# Antibody loop swaps against a DUF4296 domain

The target was a DUF4296 domain-containing protein from Ignavibacteria.

Target sequence: MKPVKKDSKIILCSLILLFFSLSCNKNKLSEDVAVKVYVEKIVVEEKYATQPDSIVFYKSKIFSKYNTSEEALKLFMYDLGFKSEFWNNFFKKADEYLIQLKKDRVID

Starting Fv, numbered sequentially along each chain: VH: EVHLVESGGALVKPGGSLKLSCAASGFTIRFYMLSWVRQTPDKRLEWVATIINGVGLTYYPDSVKGQFTISRDNAKNTLYLQMSSLKSEDTAMYYCSIFTYLYNYYWGQGTSVTVSS VL: DVLMTQTPLSLPVSLGDQASISCKSSQSLLFSDDTNNLEWYLQKPGQSPKLLVYKASNRASGVPDRFSGSGSGTDFTLKISRVEAEDLGTYYCFQAFNMSMAFGGGTKLEIK

Structure prediction before any mutation:
Amino acid sequence: MKPVKKDSKIILCSLILLFFSLSCNKNKLSEDVAVKVYVEKIVVEEKYATQPDSIVFYKSKIFSKYNTSEEALKLFMYDLGFKSEFWNNFFKKADEYLIQLKKDRVID
Amino acid sequence: EVHLVESGGALVKPGGSLKLSCAASGFTIRFYMLSWVRQTPDKRLEWVATIINGVGLTYYPDSVKGQFTISRDNAKNTLYLQMSSLKSEDTAMYYCSIFTYLYNYYWGQGTSVTVSS
Amino acid sequence: DVLMTQTPLSLPVSLGDQASISCKSSQSLLFSDDTNNLEWYLQKPGQSPKLLVYKASNRASGVPDRFSGSGSGTDFTLKISRVEAEDLGTYYCFQAFNMSMAFGGGTKLEIK
Repeated sequence: MKPVKKDSKIILCSLILLFFSLSCNKNKLSEDVAVKVYVEKIVVEEKYATQPDSIVFYKSKIFSKYNTSEEALKLFMYDLGFKSEFWNNFFKKADEYLIQLKKDRVID
Repeated sequence: EVHLVESGGALVKPGGSLKLSCAASGFTIRFYMLSWVRQTPDKRLEWVATIINGVGLTYYPDSVKGQFTISRDNAKNTLYLQMSSLKSEDTAMYYCSIFTYLYNYYWGQGTSVTVSS
Repeated sequence: DVLMTQTPLSLPVSLGDQASISCKSSQSLLFSDDTNNLEWYLQKPGQSPKLLVYKASNRASGVPDRFSGSGSGTDFTLKISRVEAEDLGTYYCFQAFNMSMAFGGGTKLEIK
């Protein structure tokens, strides 16, 4: 069972403060960025499902592009699961973004 | 077209374990949030597990926390429910379902689990 | 935890009657865009639940217009203007407003 959720974000930053203080602040996601990272990450994982090295390579490009990490995305999504209306809005935006990527022929 | 097919339901003794599967076709489960819901013999519906597939985050009600584990294999397009320490109150029809944010839930036809001496 | 209270538990009717089912939640299901995260399902014997109404008042595809959902916030109603034999079964309200998803206890619509 995980500790208290809001305190977990603060505690996590405190626990790694010595080594990652600027990275912890830099890795905090806005909703709009989190939506893009979430969608682009799973598109890469689906496209390259049989090519692990390609998954690692293209995911690192996504995280670098948005100056974030898989850990920051998971933390954002974990916190979202305890807020009444935000998780529905997040996944609505994710679906819309996926549709836009298909329309723009960024993905097949 | 979307299909969800549950399997693995069985008769098991109290204290036993069972792993249920839900095979999906017509869509890719990787993009979605997936759940297990059970219907007890008195016809009550109870949510028992959810996974946010894309990041692997899982959620459970307190009644089954530590007892059930939801997981998936995206390559097989399949959702799982690992159940342990089964009790008679876990006797139910188990459904997998997909939650879309537009309220389009797709349900399988269920797989039956009976926990009895 | 959001508690869903559904009444009545059993609703005996004659064919052609109007039927009304109530669902109350322990907290508001209203989003900031004025939509309600409330669904109604019908489960006929031997079948999985089927969606009738989403967002409290929108009929799902193929659902006859004798079904209507209404309500907002914490109080919701499903009405059937003229019950037909195919409407018999158990009705459930459902919310997934947050990760604490919940169903009402069910209302069995059956012949008197």

All structures and binding effects here were computed, and would need experiments to confirm them.

## CDR-H3 and the light-chain loops

The first variant was heavy Y101I, replacing a tyrosine that lay against target F91, K92 and D95. With this swap, predicted binding was reduced. Isoleucine still reached F91 and K92 but not D95. Farther away, heavy R30 lost its salt bridge to target E46, and light S32 its hydrogen bonds to target E85. A short, branched side chain probably covered this helix less well than a ring.

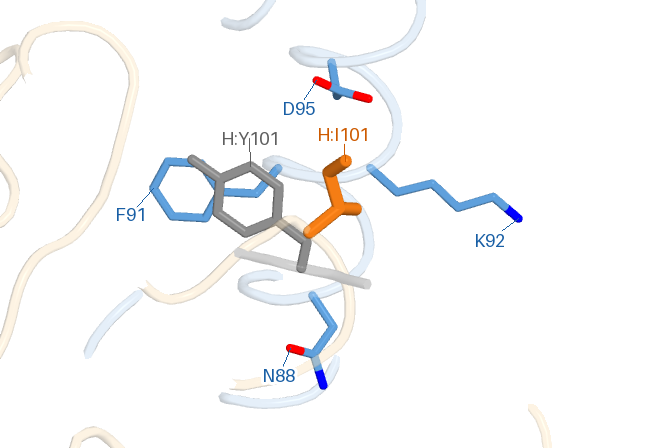
Heavy Y101I beside target F91, K92 and D95, with the old side chain gray, the new one orange and target residues blue. Dashes in these pictures mark polar contacts in a single prediction; some don't hold up in repeat predictions, and the text doesn't count them.

Next came heavy F31I with light F31Y, F97I and N98I. Heavy F31 had touched target I42, V43 and L98; light F31, target E85 and N88; and the other two, target S84. Modelled against the target, this variant showed no real change in affinity, so the starting design stayed. Heavy I31 met target I42 and D95 and made a backbone hydrogen bond to Y38. Light Y31 moved to target K83, while both light isoleucines only grazed F82. Gains and losses may have cancelled.

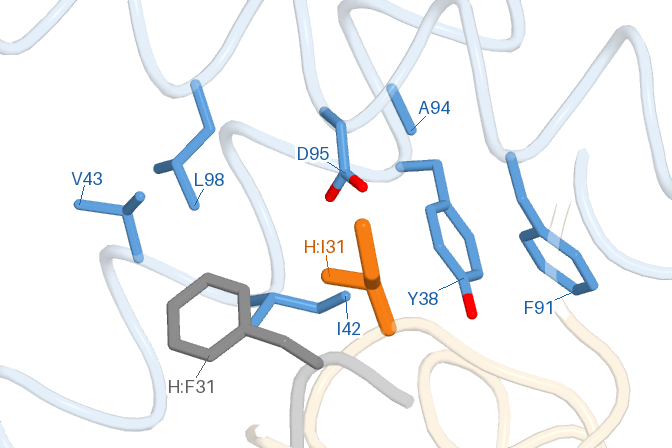
Heavy F31I among target Y38, I42, V43, D95 and L98.

Light N98D and M99I changed residues resting on target S84 and W87, respectively. Predicted affinity turned out higher, making this the best design so far. Both new residues kept the same partners, so the contacts did not explain the gain. Aspartate may have suited the nearby target K83, or the less flexible isoleucine may have sat better against W87, but neither was tested alone.

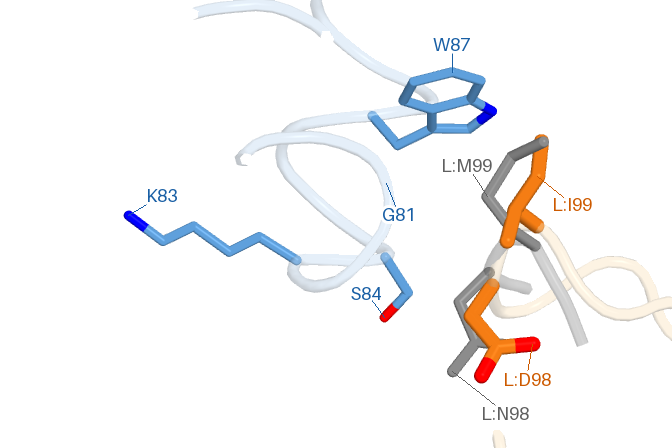
Light N98D and M99I near target K83, S84 and W87.

Heavy L102G removed a CDR-H3 side chain with no steady target contact. With it, the binder was expected to bind more tightly, and the swap was kept. Glycine made no steady contact either, so the effect was presumably indirect, perhaps letting the loop adopt a more suitable shape.

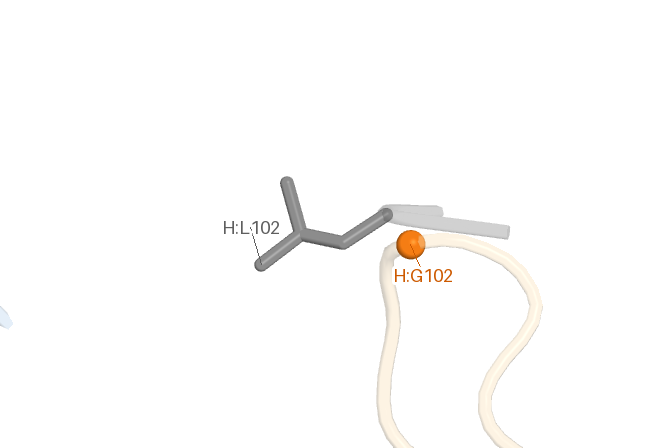
Heavy L102G, with no target residue close enough to be drawn.

## CDR-H1 and the target's F82 to E85 stretch

Consider heavy T28Y and Y103T with light A96T and D98F. In the best design so far, heavy T28 had no steady partner and heavy Y103 brushed target N88. Light A96 and D98 made backbone hydrogen bonds to target S84, with D98 also against F82. Relative to that design, computed affinity was sharply lowered. The pose shifted and both bonds vanished. Heavy Y28 reached target E46, but heavy I29 left target V43, E46 and L98. Bulkier CDR-L3 residues may have spoiled the close backbone approach, though no swap was isolated.

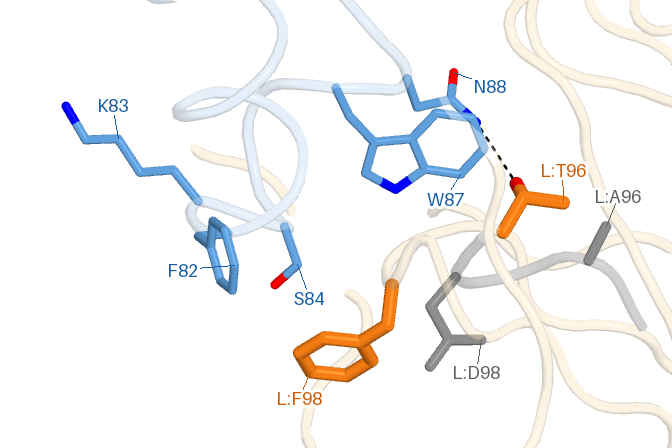
Light A96T and D98F near target F82, S84 and W87.

Another variant combined heavy T28S and Y101R with light S32D and D98N. Heavy Y101 had covered target F91, K92 and D95, light S32 had hydrogen-bonded to target E85, and heavy T28 and light D98 sat as before. With these applied, predicted binding was greatly reduced. In a shifted pose, heavy R101 only skimmed target D95, light N98 lost its bond to target S84, and light D32 sat close to target E85. Repulsion between those acids and the missing aromatic ring were both plausible contributors.

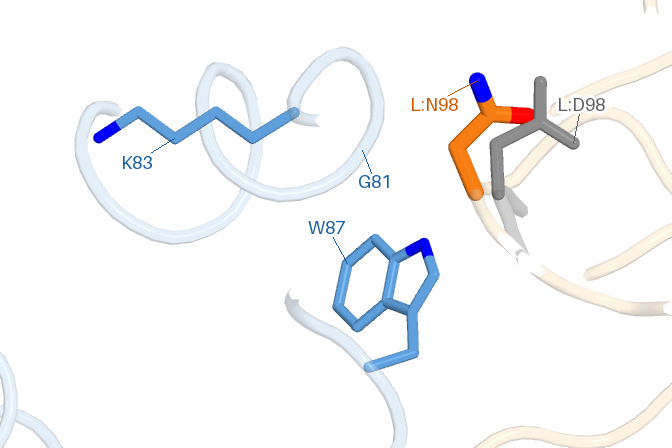
Light D98N near target G81, K83 and W87, with the old binder laid onto the new pose.

Heavy I29L was then combined with light F31A, F97Y and M101R. Heavy I29 had touched target V43, E46 and L98, and light F31 target S84, E85 and N88. Light F97 had rested on S84 and made backbone hydrogen bonds to it, while light M101 had no steady partner. The prediction for this variant was a gain in affinity, and all four swaps were carried forward.

Heavy L29 added target I42 to its patch, and light Y97 added target K83 while keeping the backbone bonds. Light A31 and R101 made only glancing contacts. Leucine may have filled the hydrophobic patch better, and tyrosine can lie well along a lysine side chain, but the credit belonged to the group.

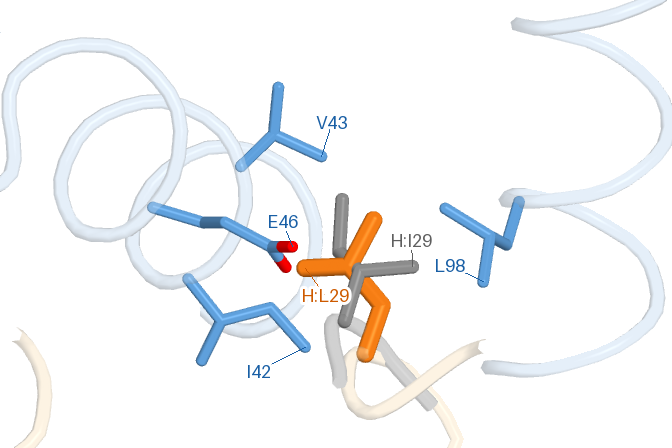
Heavy I29L beside target I42, V43, E46 and L98.

Heavy L29G and I52V came with light S32D and Y97R. The old residues had engaged, in order, the target's I42 patch, W87, E85, and K83 with S84. Computed affinity turned out lower. The pose shifted, and although heavy V52 stayed on W87, heavy G29 and light D32 had no steady contacts, and light R97 lost the S84 bonds. Glycine left nothing to fill the patch, and both new charges replaced residues that had faced target side chains of the same sign, any of which could have hurt.

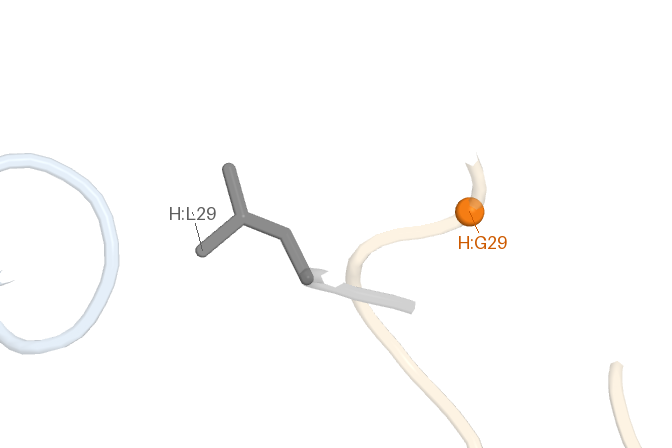
Heavy L29G, with the old binder laid onto the new pose and no target residue close enough to be drawn.

## The surface around target W87 and F91

Heavy M33W and light Y97H replaced a methionine spanning target W87 and F91 and the tyrosine at target K83 and S84. With this pair, the binder was predicted to bind far less tightly. Heavy W33 kept only W87, while light H97 lost K83 and some of the backbone bonding to S84. A rigid indole may have fitted poorly where methionine could bend, though the histidine could also have contributed.

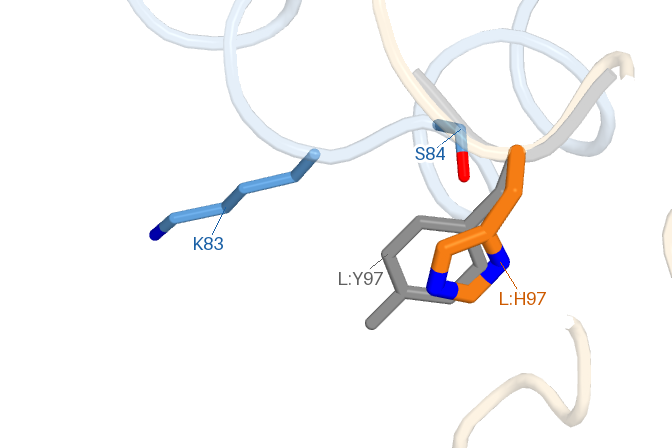
Light Y97H next to target K83 and S84.

Take heavy L29W, R30G, V55D and Y101W together. L29 had filled the target's I42 patch, R30 had formed a salt bridge with target D95, V55 had nestled against target Y38, L73 and M77, and Y101 had covered target F91 and K92. Against the best design so far, modelled affinity was greatly lowered. Both tryptophans kept their predecessors' partners, but the pose shifted and the D95 bridge disappeared. Heavy D55 left its hydrophobic site and paired with target K59, close to the acidic E45 and E70. Losing the bridge and charging a nonpolar contact were likely costs.

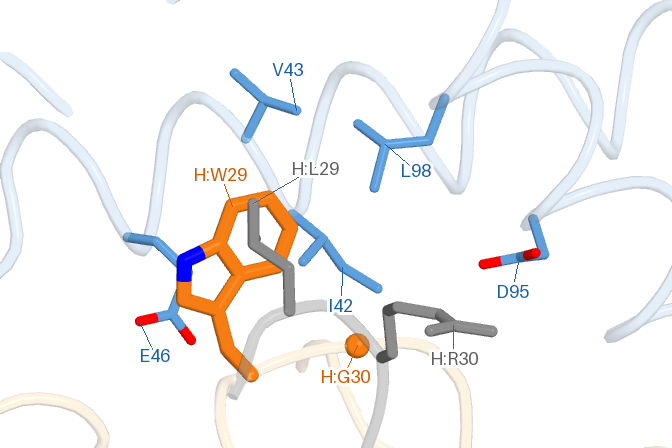
Heavy L29W and R30G near target I42, V43, E46, D95 and L98.

Heavy R30K, Y32F and I52F were tried with light D98Y. Heavy R30 had paired with target D95, and heavy Y32 had hydrogen-bonded to it while touching target Y38, F91 and A94. Heavy I52 had rested on target W87, and light D98 on target F82. With these swaps, predicted binding was much weaker. The antibody docked differently, placing heavy F52 by target E45, E46 and A49, and light Y98 by target P52. Heavy K30 still bridged to D95, but heavy F32 lacked the hydroxyl for the hydrogen bond. That loss or the added bulk may have disfavored the earlier pose.

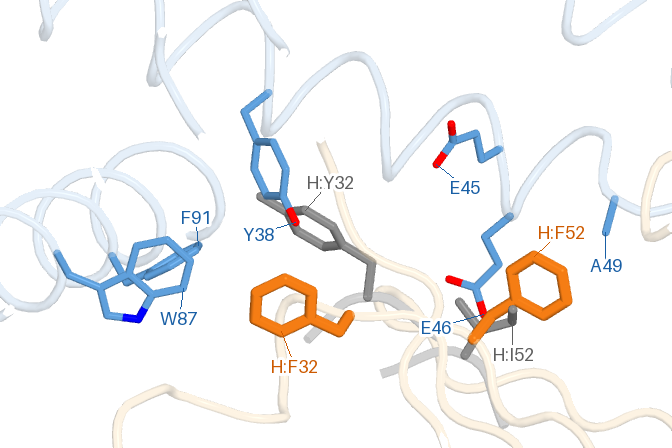
Heavy Y32F and I52F with target Y38, E45, E46, A49, W87 and F91, the old binder laid onto the new pose.

Heavy M33Y changed only the methionine on target W87 and F91. This variant's computed result was a large loss in affinity. Tyrosine kept F91 but lost W87, heavy R30 lost its bridge to target D95, and heavy Y32 left target Y38. Together with the tryptophan variant, this suggested that a large ring here disturbed the seating of CDR-H1.

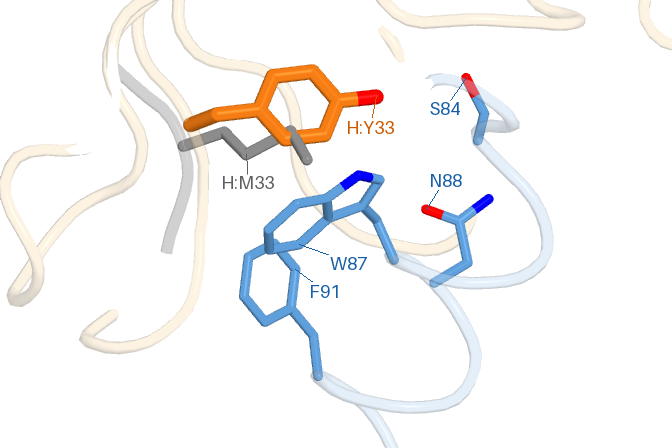
Heavy M33Y beside target W87 and F91.

## Target F82 and the heavy-chain loops

Light S100K lengthened a residue that had just brushed target F82. Predicted affinity turned out essentially unchanged, and the swap was not kept. Lysine made fuller contact with F82, but heavy M33 lost target W87 and light I99 lost target S84. The extra contact may simply have been offset.

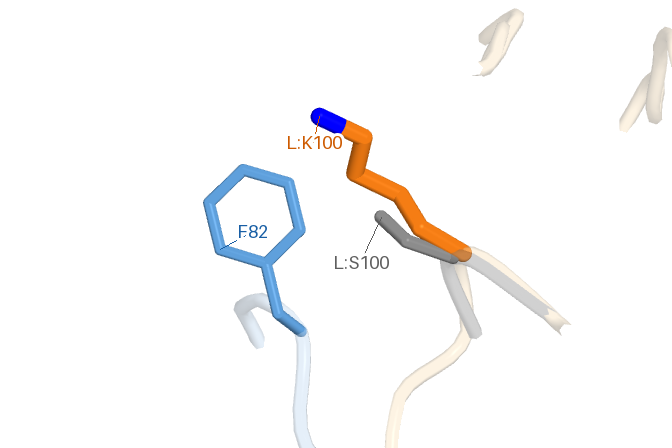
Light S100K next to target F82.

Heavy L29M and light A31K altered the leucine in the target's I42 patch and an alanine at the edge of target E85. With both, the binder was expected to bind much more weakly. Heavy M29 made no steady contact, and light K31 only grazed E85, forming no salt bridge. The vacated patch seemed the likelier cause, although the pair was not separated.

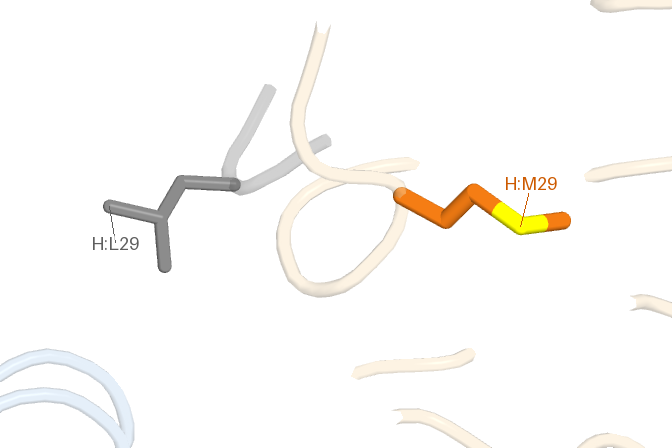
Heavy L29M, with the old binder laid onto the new pose and no target residue close enough to be drawn.

Consider heavy Y59R, at a tyrosine leaning on target F82. Compared with the best design so far, predicted affinity was lowered. Arginine still touched F82, so the contacts alone did not explain the drop. A neutral ring probably suited this aromatic partner better than a flexible, charged chain.

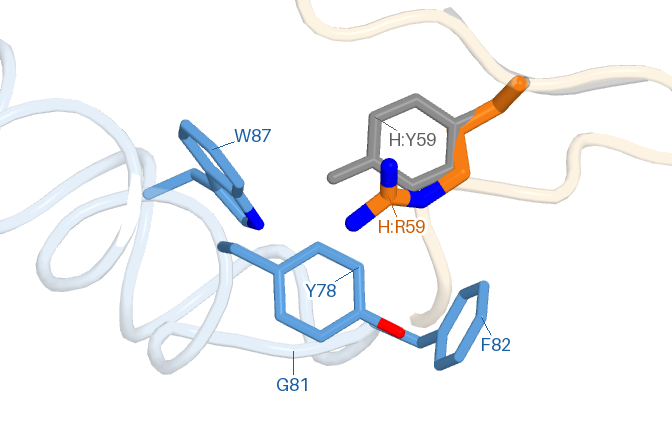
Heavy Y59R near target Y78, F82 and W87.

Heavy L29F and light D98R replaced the residues on the target's I42 patch and F82, respectively. With these applied, modelled binding was sharply reduced. The pose shifted, heavy F29 had no steady contact, and light R98 hardly reached F82. Heavy R30 traded its bridge to target D95 for one to E45. Phenylalanine may have been the wrong shape for the patch, and the charge reversal may have been unwelcome near target K83.

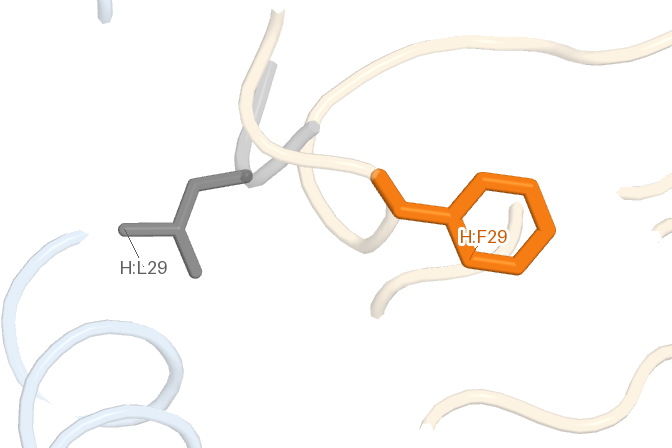
Heavy L29F, with the old binder laid onto the new pose and no target residue close enough to be drawn.

Heavy G54Y, L57F and Y101Q were combined with light D98W. Heavy G54 had made a backbone hydrogen bond to target K41, and heavy L57 had lain against target K74, M77 and Y78. Heavy Y101 had covered target F91 and K92, and light D98 had touched target F82. The prediction was a large loss in affinity. No reliable pose emerged, so new contacts could not be assigned, and crowding by the added rings remained only a guess.

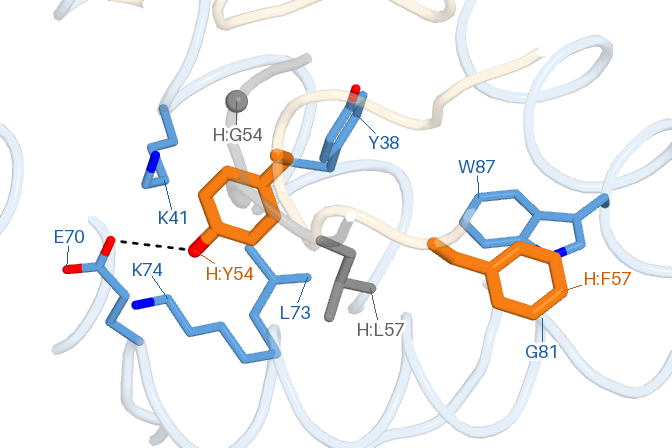
Heavy G54Y and L57F near target Y38, K41, L73 and K74.

## The whole interface

The best design overall carried heavy I29L and L102G with light F31A, F97Y, N98D, M99I and M101R. It was predicted to bind far better than the start, with a confidently modelled interface.

Final design: VH: EVHLVESGGALVKPGGSLKLSCAASGFTLRFYMLSWVRQTPDKRLEWVATIINGVGLTYYPDSVKGQFTISRDNAKNTLYLQMSSLKSEDTAMYYCSIFTYGYNYYWGQGTSVTVSS VL: DVLMTQTPLSLPVSLGDQASISCKSSQSLLASDDTNNLEWYLQKPGQSPKLLVYKASNRASGVPDRFSGSGSGTDFTLKISRVEAEDLGTYYCFQAYDISRAFGGGTKLEIK

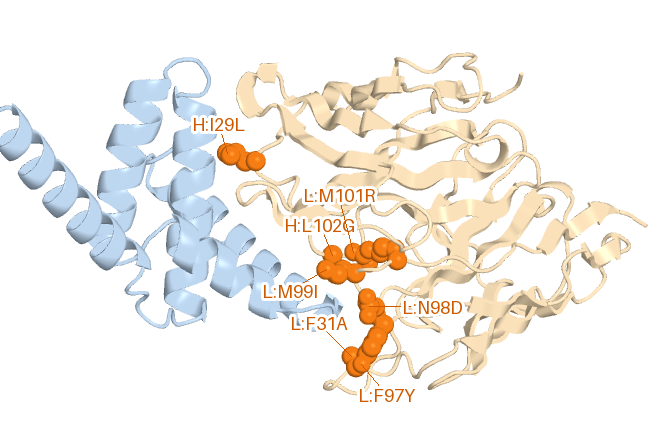
The final complex, with the target pale blue, the binder pale orange and side chains that differ from the start as orange spheres.

On the heavy chain, the predictions favored leucine at 29 against target I42, V43 and L98, with R30 and Y32 supplying a salt bridge and a hydrogen bond to target D95. They favored flexible M33 against target W87 and F91, tyrosine at 59 and 101 against target F82 and F91, and glycine at 102. Nonpolar V55 and L57 covered the surface around target M77, though neither was tested alone.

On the light chain, they favored a CDR-L3 with Y97, D98 and I99 whose backbone could hydrogen-bond to target F82 and S84, along with a small hydroxyl side chain at 32 facing target E85.

The clearest things to avoid were a large ring at heavy 33 and replacing the tyrosines at heavy 59 or 101. Combined swaps also argued, less directly, against glycine, methionine or aromatics at heavy 29, acids at heavy 55 or light 32, and aromatics or arginine at light 98.